# Mutating a minibinder against a bacterial HMA domain-containing protein

Target, an HMA domain-containing protein: MKSFWQRTTLVLGLVLMSVSALPAQQAYKLRVDGLACPFCAYGVEKKLNAIKGVQRIEVDIATGIVTVTMAEGATLDEATAKQAVKDAGFTLRGFEPMPATHTP

Starting binder: NNFIRFMIRFNKSMVRFLIDLLRRSRGSRRRRQALRELESMRRSLRFIEREHRKEERRGREREQRELMEQLIMINAHLFEIAQQILD

Here is the predicted structure of the unmutated complex.
């Protein structure tokens, strides 16, 4: 009796862990040098949006940080991001994957 | 089109003028910030110019409207910087 319930609980627990491991959207912090005016992100946004799998772009002019959110199952490699930023007339100084939602 | 080309040249000239003016003035936090903004706008204007040359060949009206909107926003911000220098 108890071993059946323990086996059922372990199986359910493994299923729950598998469900929690479902694909999440990948996001990346890009530190972009030279972004200093409110309207100057147009080129960076345009070039980054042209990359396949980019879903959302958020620009913080005060810090020069551009957050790129990819569509589910898509990733962004640093070389592609670097070229897009360069094509927009700026310089990529940092590139790091974001941890899942640590701050609002 | 000719208006977009004019706006690019005008905004580029205004950026150059303001940069030269500010480099001759005494250093301050406001001066350094204005110079950073002006350099950022110069980079954006070069990008807009490249995109305009591409869109002249392709004739896409939506892309041309986007460039015009960006040029108007940059122009308005340049006048704000110029007013701050006069004050």
């Amino acid at each position: 009796m108890k071993s059946f319930w323990q086996r059922t609980t372990l199986v359910l627990g493994l299923v729950l862990m598998s469900v929690s491991a479902l694909p999440a959207q990948q996001a990346y912090k890009l530190r972009v040098d030279g972004l200093a005016c409110p309207f100057c992100a147009y080129g960076v946004e345009k070039k980054l949006n042209a990359i396949k799998g980019v879903q959302r772009i958020e620009v913080d002019i005060a810090t020069g940080i551009v957050t790129v959110t990819m569509a589910e199952g898509a990733t962004l490699d640093e070389a592609t991001a670097k070229q897009a930023v360069k094509d927009a007339g700026f310089t990529l100084r940092g590139f790091e994957p974001m941890p899942a939602t640590h701050t609002p | 089109n000719n208006f977009i080309r004019f706006m690019i040249r005008f905004n580029k000239s205004m950026v150059r003028f303001l940069i030269d003016l500010l480099r001759r003035s005494r250093g301050s936090r406001r001066r350094r910030q204005a110079l950073r903004e002006l350099e950022s706008m110069r980079r954006s204007l070069r990008f807009i110019e490249r995109e305009h040359r591409k869109e002249e060949r392709r004739g896409r009206e939506r892309e041309q409207r986007e460039l015009m909107e960006q040029l108007i926003m940059i122009n308005a911000h340049l006048f704000e910087i110029a007013q701050q220098i006069l004050d």

All structures and outcomes here are computed predictions, not laboratory measurements.

## Step 1: leucine in place of Phe47, methionine in place of Glu66, tyrosine in place of Leu67

Q: In binder helix 2, Phe47 lies against target Tyr42, Gly43, Lys46, Lys47 and Ala88. In helix 3, Leu67 touches target Tyr42, while Glu66 hydrogen-bonds to it and pairs with target Lys46. What does changing all three do?

A: The trio is predicted to be very harmful, leaving no reliable binding arrangement. Lost aromatic surface or lost charge could be responsible. The starting design remains the incumbent, the best so far.

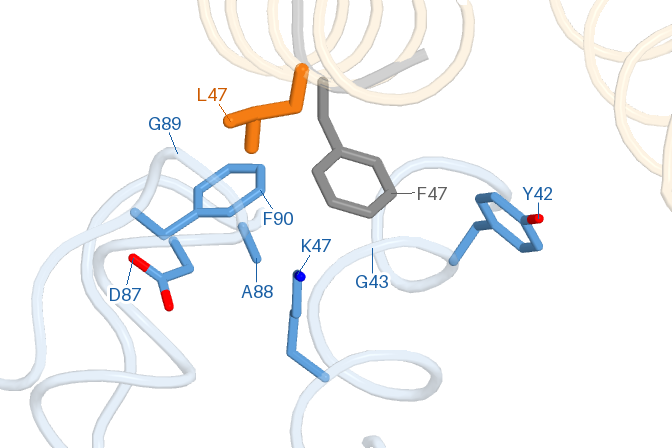
Leucine in place of Phe47, overlaid on the incumbent's pose near target Tyr42 and Ala88, with the old side chain gray, the new orange and the target blue. The close-ups each come from a single predicted structure, whose polar contacts are dashed; the text counts only contacts that most of the models share.

## Step 2: leucine in place of Ser40, lysine in place of Arg50, arginine in place of Lys54

Q: Along binder helix 2, Ser40 hydrogen-bonds to the target backbone at Gly34 and Ala36, and Arg50 at Asp87. Lys54 sits near the like-charged target Lys47. How do the replacements fare?

A: They are predicted to be strongly harmful and are dropped. No convincing complex forms, perhaps because leucine cannot make serine's hydrogen bonds.

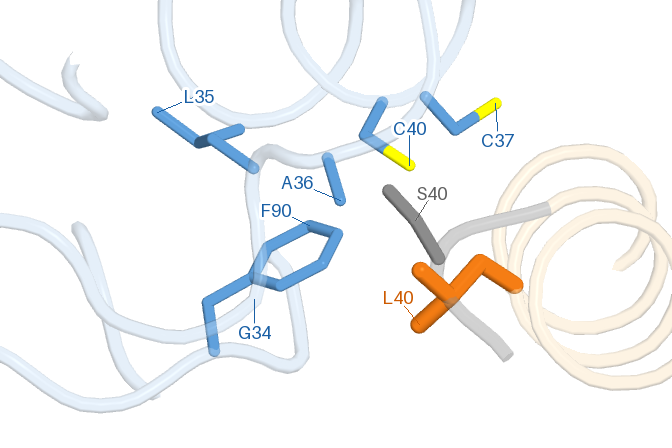
Leucine in place of Ser40, near target Gly34 and Ala36.

## Step 3: serine in place of Glu51, glutamine in place of Glu66 and of Met73

Q: Binder Glu51 grazes target Lys46 and Lys47, Glu66 engages target Tyr42 and Lys46, and Met73 rests on target Phe39. What follows?

A: This set is predicted to be severely harmful, with no dependable placement, and is discarded. Removing acids near lysines may hurt, as may a polar group beside phenylalanine.

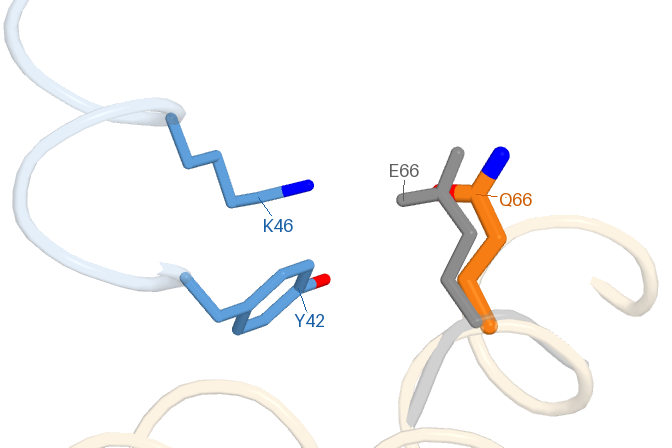
Glutamine in place of Glu66, overlaid near target Tyr42 and Lys46.

## Step 4: arginine in place of Ser40, tyrosine in place of Gln70, valine in place of His77

Q: Binder Ser40 bonds to the target's Gly34–Ala36 loop. On helix 3, Gln70 meets target Tyr42, and His77 meets target Pro38 and Phe39. What is the effect?

A: The combination is predicted to be very harmful, so the incumbent stays. Docking becomes uncertain, possibly through crowding at positions 40 and 70.

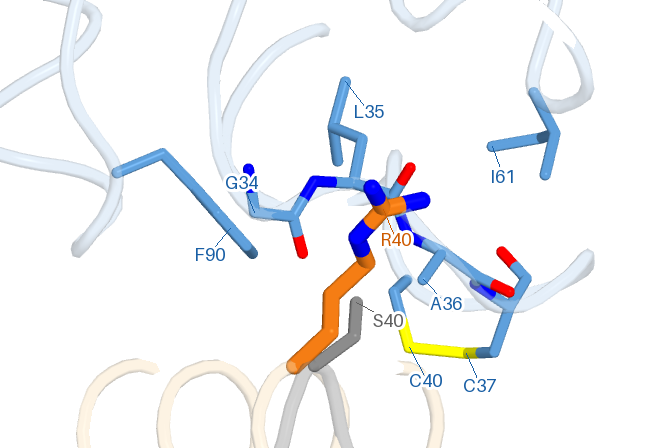
Arginine in place of Ser40, overlaid near target Gly34, Ala36 and Cys40.

## Step 5: leucine in place of Phe47

Q: Binder Phe47 spans target Tyr42, Gly43, Lys46, Lys47 and Ala88. How does leucine compare?

A: Even alone, it is predicted to be highly harmful and is rejected. No credible pose survives. A flat ring probably covers the surface over target Gly43 as branched leucine cannot, which could suffice to explain step 1.

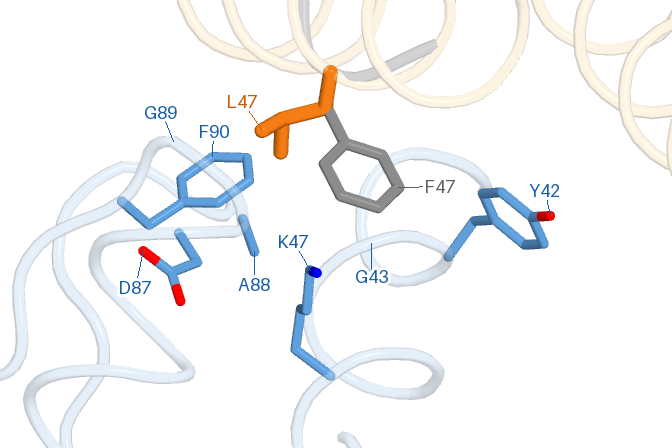
Leucine in place of Phe47, overlaid near target Gly43 and Ala88.

## Step 6: isoleucine in place of Arg36, lysine in place of Ser44, glutamine in place of Phe47

Q: In binder helix 2, Arg36 brushes target Ala36, Ser44 hydrogen-bonds to target Cys40's backbone, and Phe47 covers target Gly43. What happens?

A: These mutations are predicted to be very harmful and are left behind. The binder finds no clear position, plausibly because the ring is gone and lysine overfills serine's space.

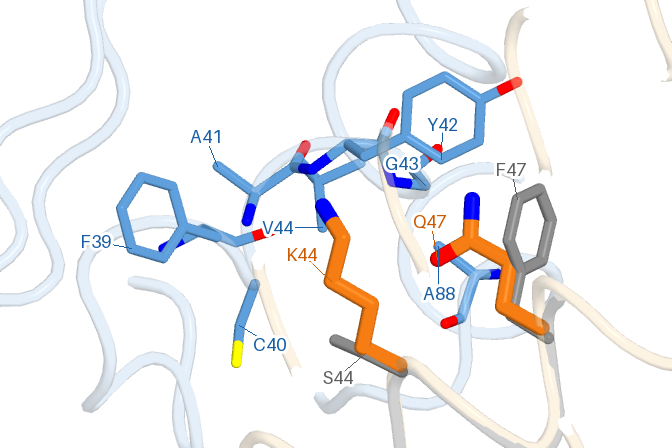
Glutamine in place of Phe47 and lysine in place of Ser44, overlaid near target Cys40 and Gly43.

## Step 7: asparagine in place of Leu67

Q: Binder Leu67 leans on target Tyr42. What does a polar amide do there?

A: It is predicted to be helpful, giving a new incumbent. Asn67 hydrogen-bonds to target Tyr42, whose hydroxyl likely favors a polar partner. Binder Glu66 loses its own bond to that tyrosine, Glu55 replaces Glu63 and Glu66 in pairing with target Lys46, and Gln70 bonds to target Phe39's backbone.

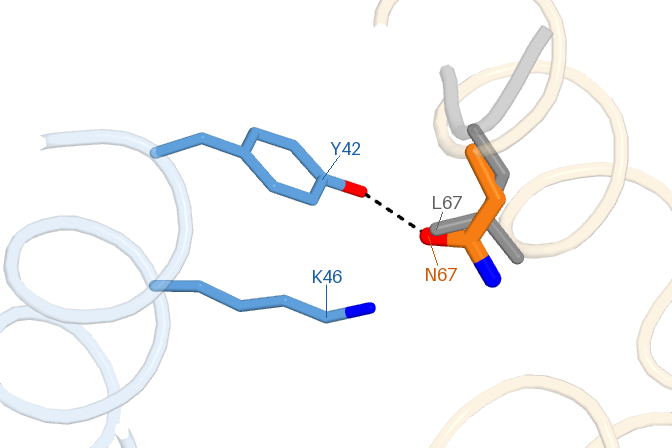
Asparagine in place of Leu67, near target Tyr42 and Lys46.

## Step 8: methionine in place of Arg36 and of Asn67, asparagine in place of Arg50

Q: Binder Arg36 skims target Ala36, while Arg50 and Asn67 hydrogen-bond to target Asp87 and Tyr42, respectively. How does this variant compare?

A: It is predicted to be harmful and is set aside. Met36 and Met67 make only glancing contact, and Asn50 has no steady partner. The lost hydrogen bonds probably contribute.

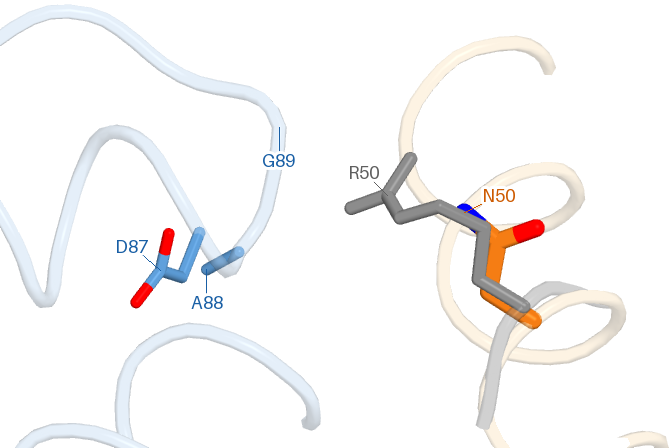
Asparagine in place of Arg50, near target Asp87.

## Step 9: leucine in place of Arg36, lysine in place of Met41, valine in place of Arg43

Q: On binder helix 2, Arg36 grazes target Ala36, Met41 covers target Cys37 and Cys40, and Arg43 lies on target Phe90. What results?

A: The changes are predicted to be strongly harmful, yielding no trustworthy complex, and are not kept. Charged lysine may suit the cysteines poorly, and valine may fall short of the phenylalanine.

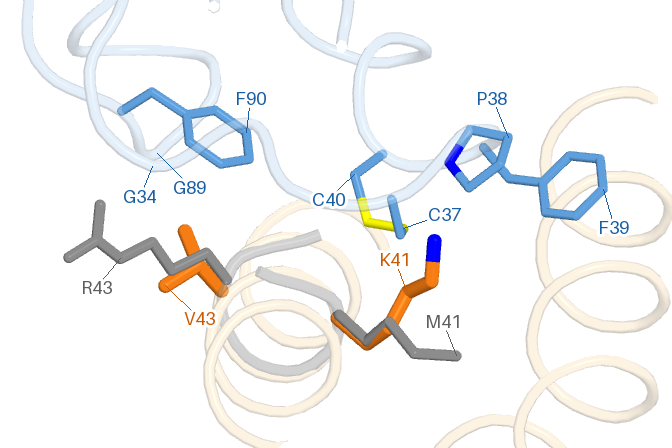
Valine in place of Arg43 and lysine in place of Met41, overlaid near target Cys37, Cys40 and Phe90.

## Step 10: valine in place of Gln70, leucine in place of Met73, glutamine in place of Leu86

Q: In binder helix 3, Gln70 touches target Tyr42 and bonds to target Phe39's backbone. Met73 contacts that phenylalanine, and Leu86 has no steady partner. What is the outcome?

A: Together these are predicted to be helpful and join the incumbent. Val70 and Leu73 sit against target Tyr42 and Phe39, respectively, while Gln86 stays unengaged. Position 70 loses its hydrogen bond, but binder Asn67 adds a backbone one with the tyrosine. Compact nonpolar groups may fit these rings better, though no mutation is isolated.

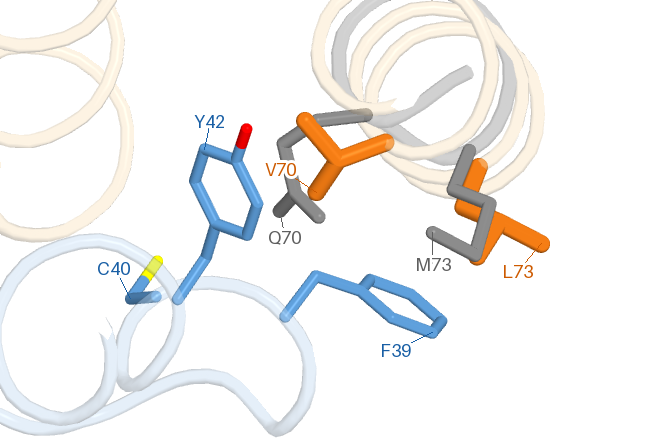
Valine in place of Gln70 and leucine in place of Met73, near target Phe39 and Tyr42.

## Step 11: arginine in place of Glu69, tyrosine in place of His77, histidine in place of Phe79

Q: Of these binder helix 3 residues, only His77 steadily touches the target, at Phe39. What do the swaps do?

A: They are predicted to be harmless, without real gain, so the incumbent stands. Tyr77 also reaches target Pro38, but binder Asn67 loses its backbone bond, possibly offsetting that. Arg69 and His79 make no lasting contact.

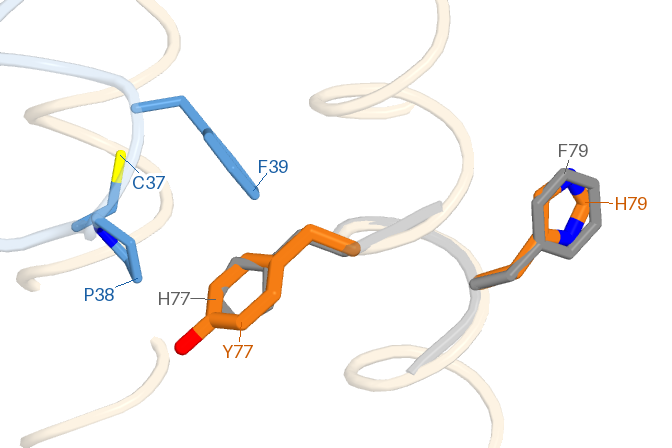
Tyrosine in place of His77 and histidine in place of Phe79, with target Pro38 and Phe39.

## Step 12: methionine in place of Ser40

Q: Binder Ser40 bonds to the backbone of target Gly34 and Ala36 and touches target Cys40. How does methionine fare?

A: It is predicted to be very harmful and is rejected. Met40 touches all three but makes neither hydrogen bond. Binder Ser44 also loses its bond to target Cys40, and Arg43 leaves target Phe90, suggesting that the extra bulk displaces helix 2.

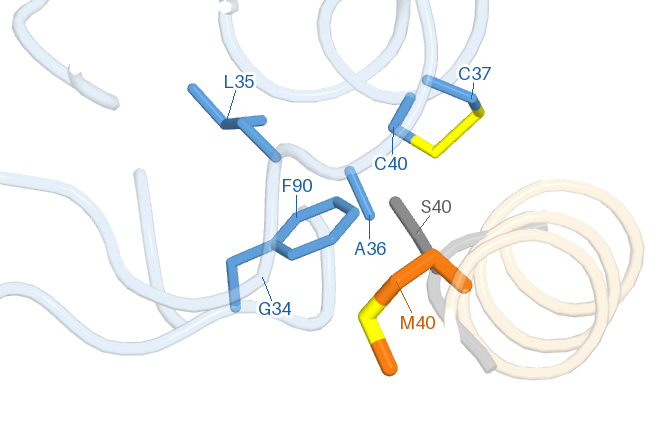
Methionine in place of Ser40, near target Gly34, Ala36 and Cys40.

## Step 13: leucine in place of Arg43, histidine in place of Phe47, glutamine in place of His77

Q: Binder Arg43 contacts target Phe90, Phe47 covers target Gly43 and its surroundings, and His77 meets target Phe39. What follows?

A: The trio is predicted to be severely harmful and is dropped. No firm pose emerges, perhaps because histidine's ring is too small and polar for position 47.

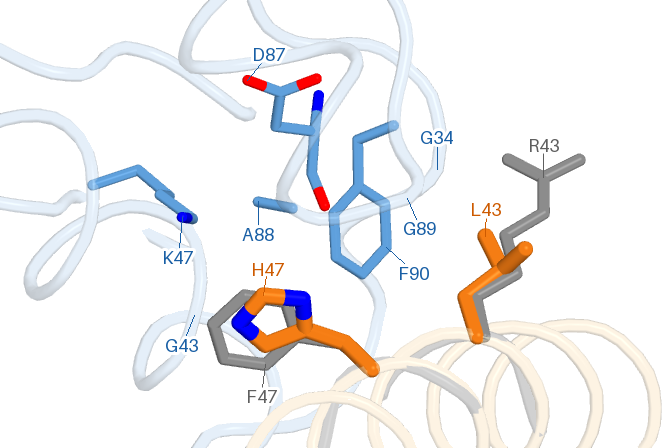
Histidine in place of Phe47 and leucine in place of Arg43, overlaid near target Gly43 and Phe90.

## Step 14: phenylalanine in place of Ser40, aspartate in place of Phe47, tryptophan in place of Glu66

Q: Binder Ser40 bonds to target Gly34 and Ala36, Phe47 reaches from target Tyr42 to Ala88, and Glu66 now just brushes that tyrosine. What happens?

A: This variant is predicted to be highly harmful, lacks a reliable pose and is discarded. Bulk at position 40 and the missing ring at 47 are both likely causes.

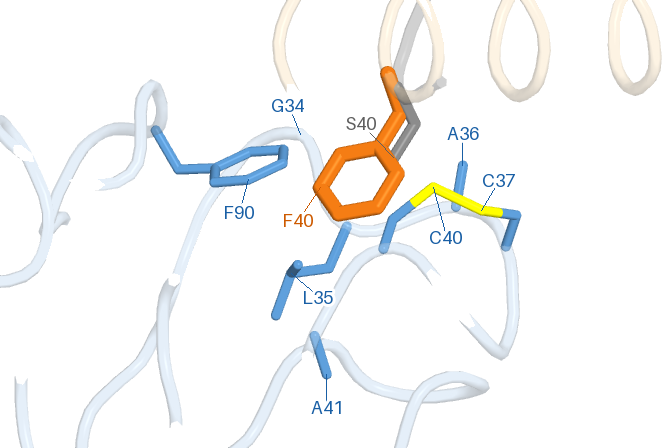
Phenylalanine in place of Ser40, overlaid near target Gly34 and Ala36.

## Step 15: histidine in place of Phe47, lysine in place of Arg50, tyrosine in place of Glu66

Q: Binder Phe47 lies over target Gly43, Arg50 bonds to target Asp87's backbone, and Glu66 skims target Tyr42. What is the effect?

A: The set is predicted to be very harmful, leaving the incumbent unchanged. Placement is uncertain, and losing Phe47 is again the leading suspect.

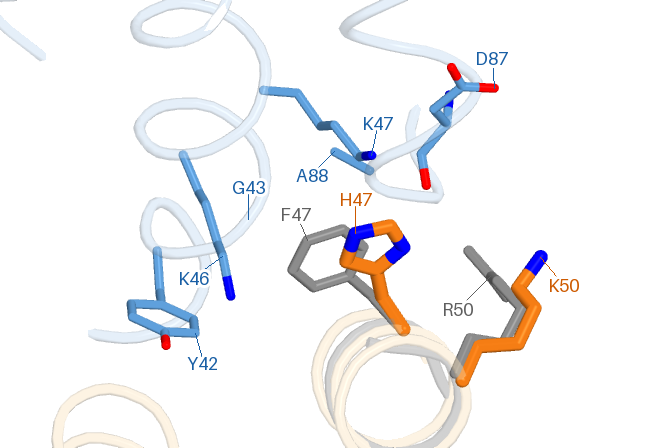
Histidine in place of Phe47 and lysine in place of Arg50, overlaid near target Gly43 and Asp87.

## Step 16: tyrosine in place of His77

Q: Binder His77 rests on target Phe39. What does a larger ring do alone?

A: It is predicted to be harmless, about level with the incumbent, and is not adopted. Tyr77 adds contact with target Pro38, which apparently counts for little here.

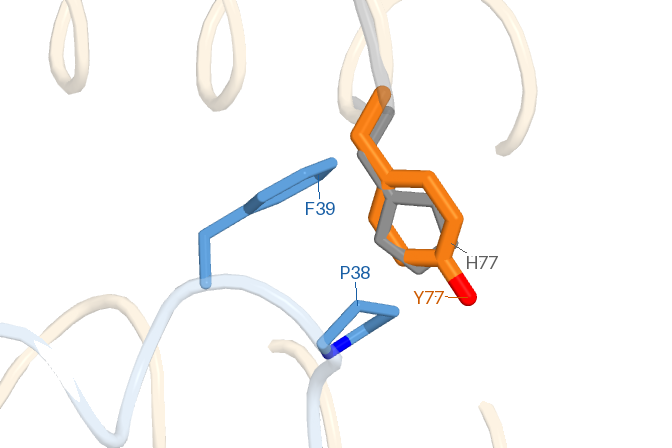
Tyrosine in place of His77, near target Pro38 and Phe39.

## Step 17: isoleucine in place of Gln33, arginine in place of Glu51, leucine in place of Val70

Q: Binder Gln33 grazes target Ala36, Glu51 now forms a salt bridge with target Lys47, and Val70 touches target Tyr42. What results?

A: These mutations are predicted to be strongly harmful and are not kept. No convincing complex remains. Arginine may repel the lysine, or leucine may crowd the tyrosine.

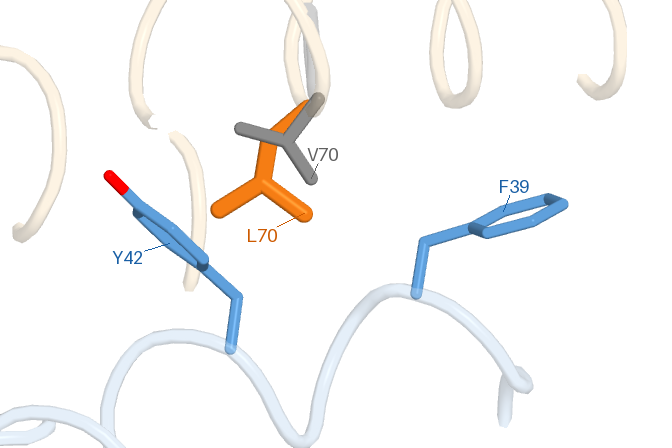
Leucine in place of Val70, overlaid near target Phe39 and Tyr42.

## Step 18: isoleucine in place of Met41, leucine in place of Ile74, tyrosine in place of His77

Q: Binder Met41 covers target Cys37 and Cys40. In helix 3, Ile74 only brushes target Phe39, while His77 rests on it. How does this variant compare?

A: It is predicted to be helpful and becomes the incumbent. Ile41 keeps both cysteine contacts, Leu74 settles against target Phe39, and Tyr77 spans target Cys37, Pro38 and Phe39. Since tyrosine alone changed little, the gain probably needs Ile41, Leu74 or both, perhaps through a snugger nonpolar fit.

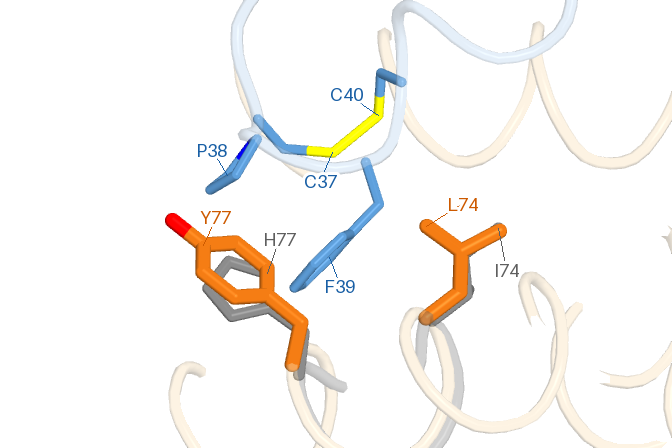
Tyrosine in place of His77 and leucine in place of Ile74, near target Cys37, Pro38 and Phe39.

## What this target wants from a binder

The best design combines steps 7, 10 and 18 and is predicted to be far better than the start.

Final binder: NNFIRFMIRFNKSMVRFLIDLLRRSRGSRRRRQALRELESIRRSLRFIEREHRKEERRGREREQRENMEVLILLNAYLFEIAQQIQD

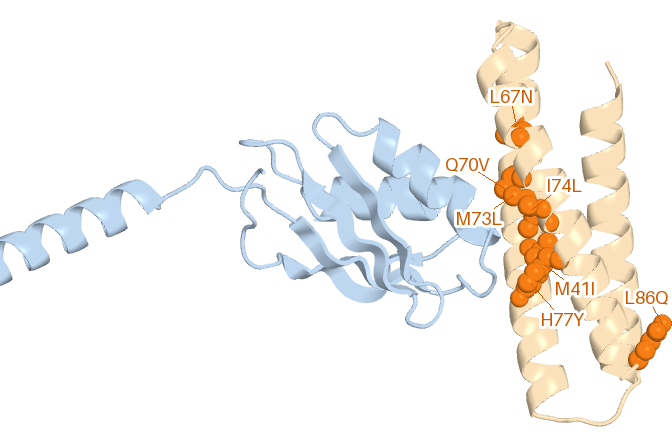
The final complex, with the target pale blue, the binder pale orange and side chains that differ from the start as orange spheres.

On binder helix 2, the predictions favor phenylalanine at 47, over target Gly43, and small, hydrogen-bonding serine at 40, against the target's Gly34–Ala36 loop. Ser44 and Arg50 also bond to target backbone, Arg43 lies on target Phe90, and nonpolar Ile41 covers target Cys37 and Cys40, though none was tested alone. Binder Glu51 and Glu55 complement target Lys47 and Lys46.

On helix 3, they favor polar Asn67 and compact Val70 beside target Tyr42, with Leu73, Leu74 and Tyr77 around target Phe39.

They argue most clearly against enlarging binder Ser40 or replacing Phe47, and more tentatively against positive charge at binder positions 41 and 51.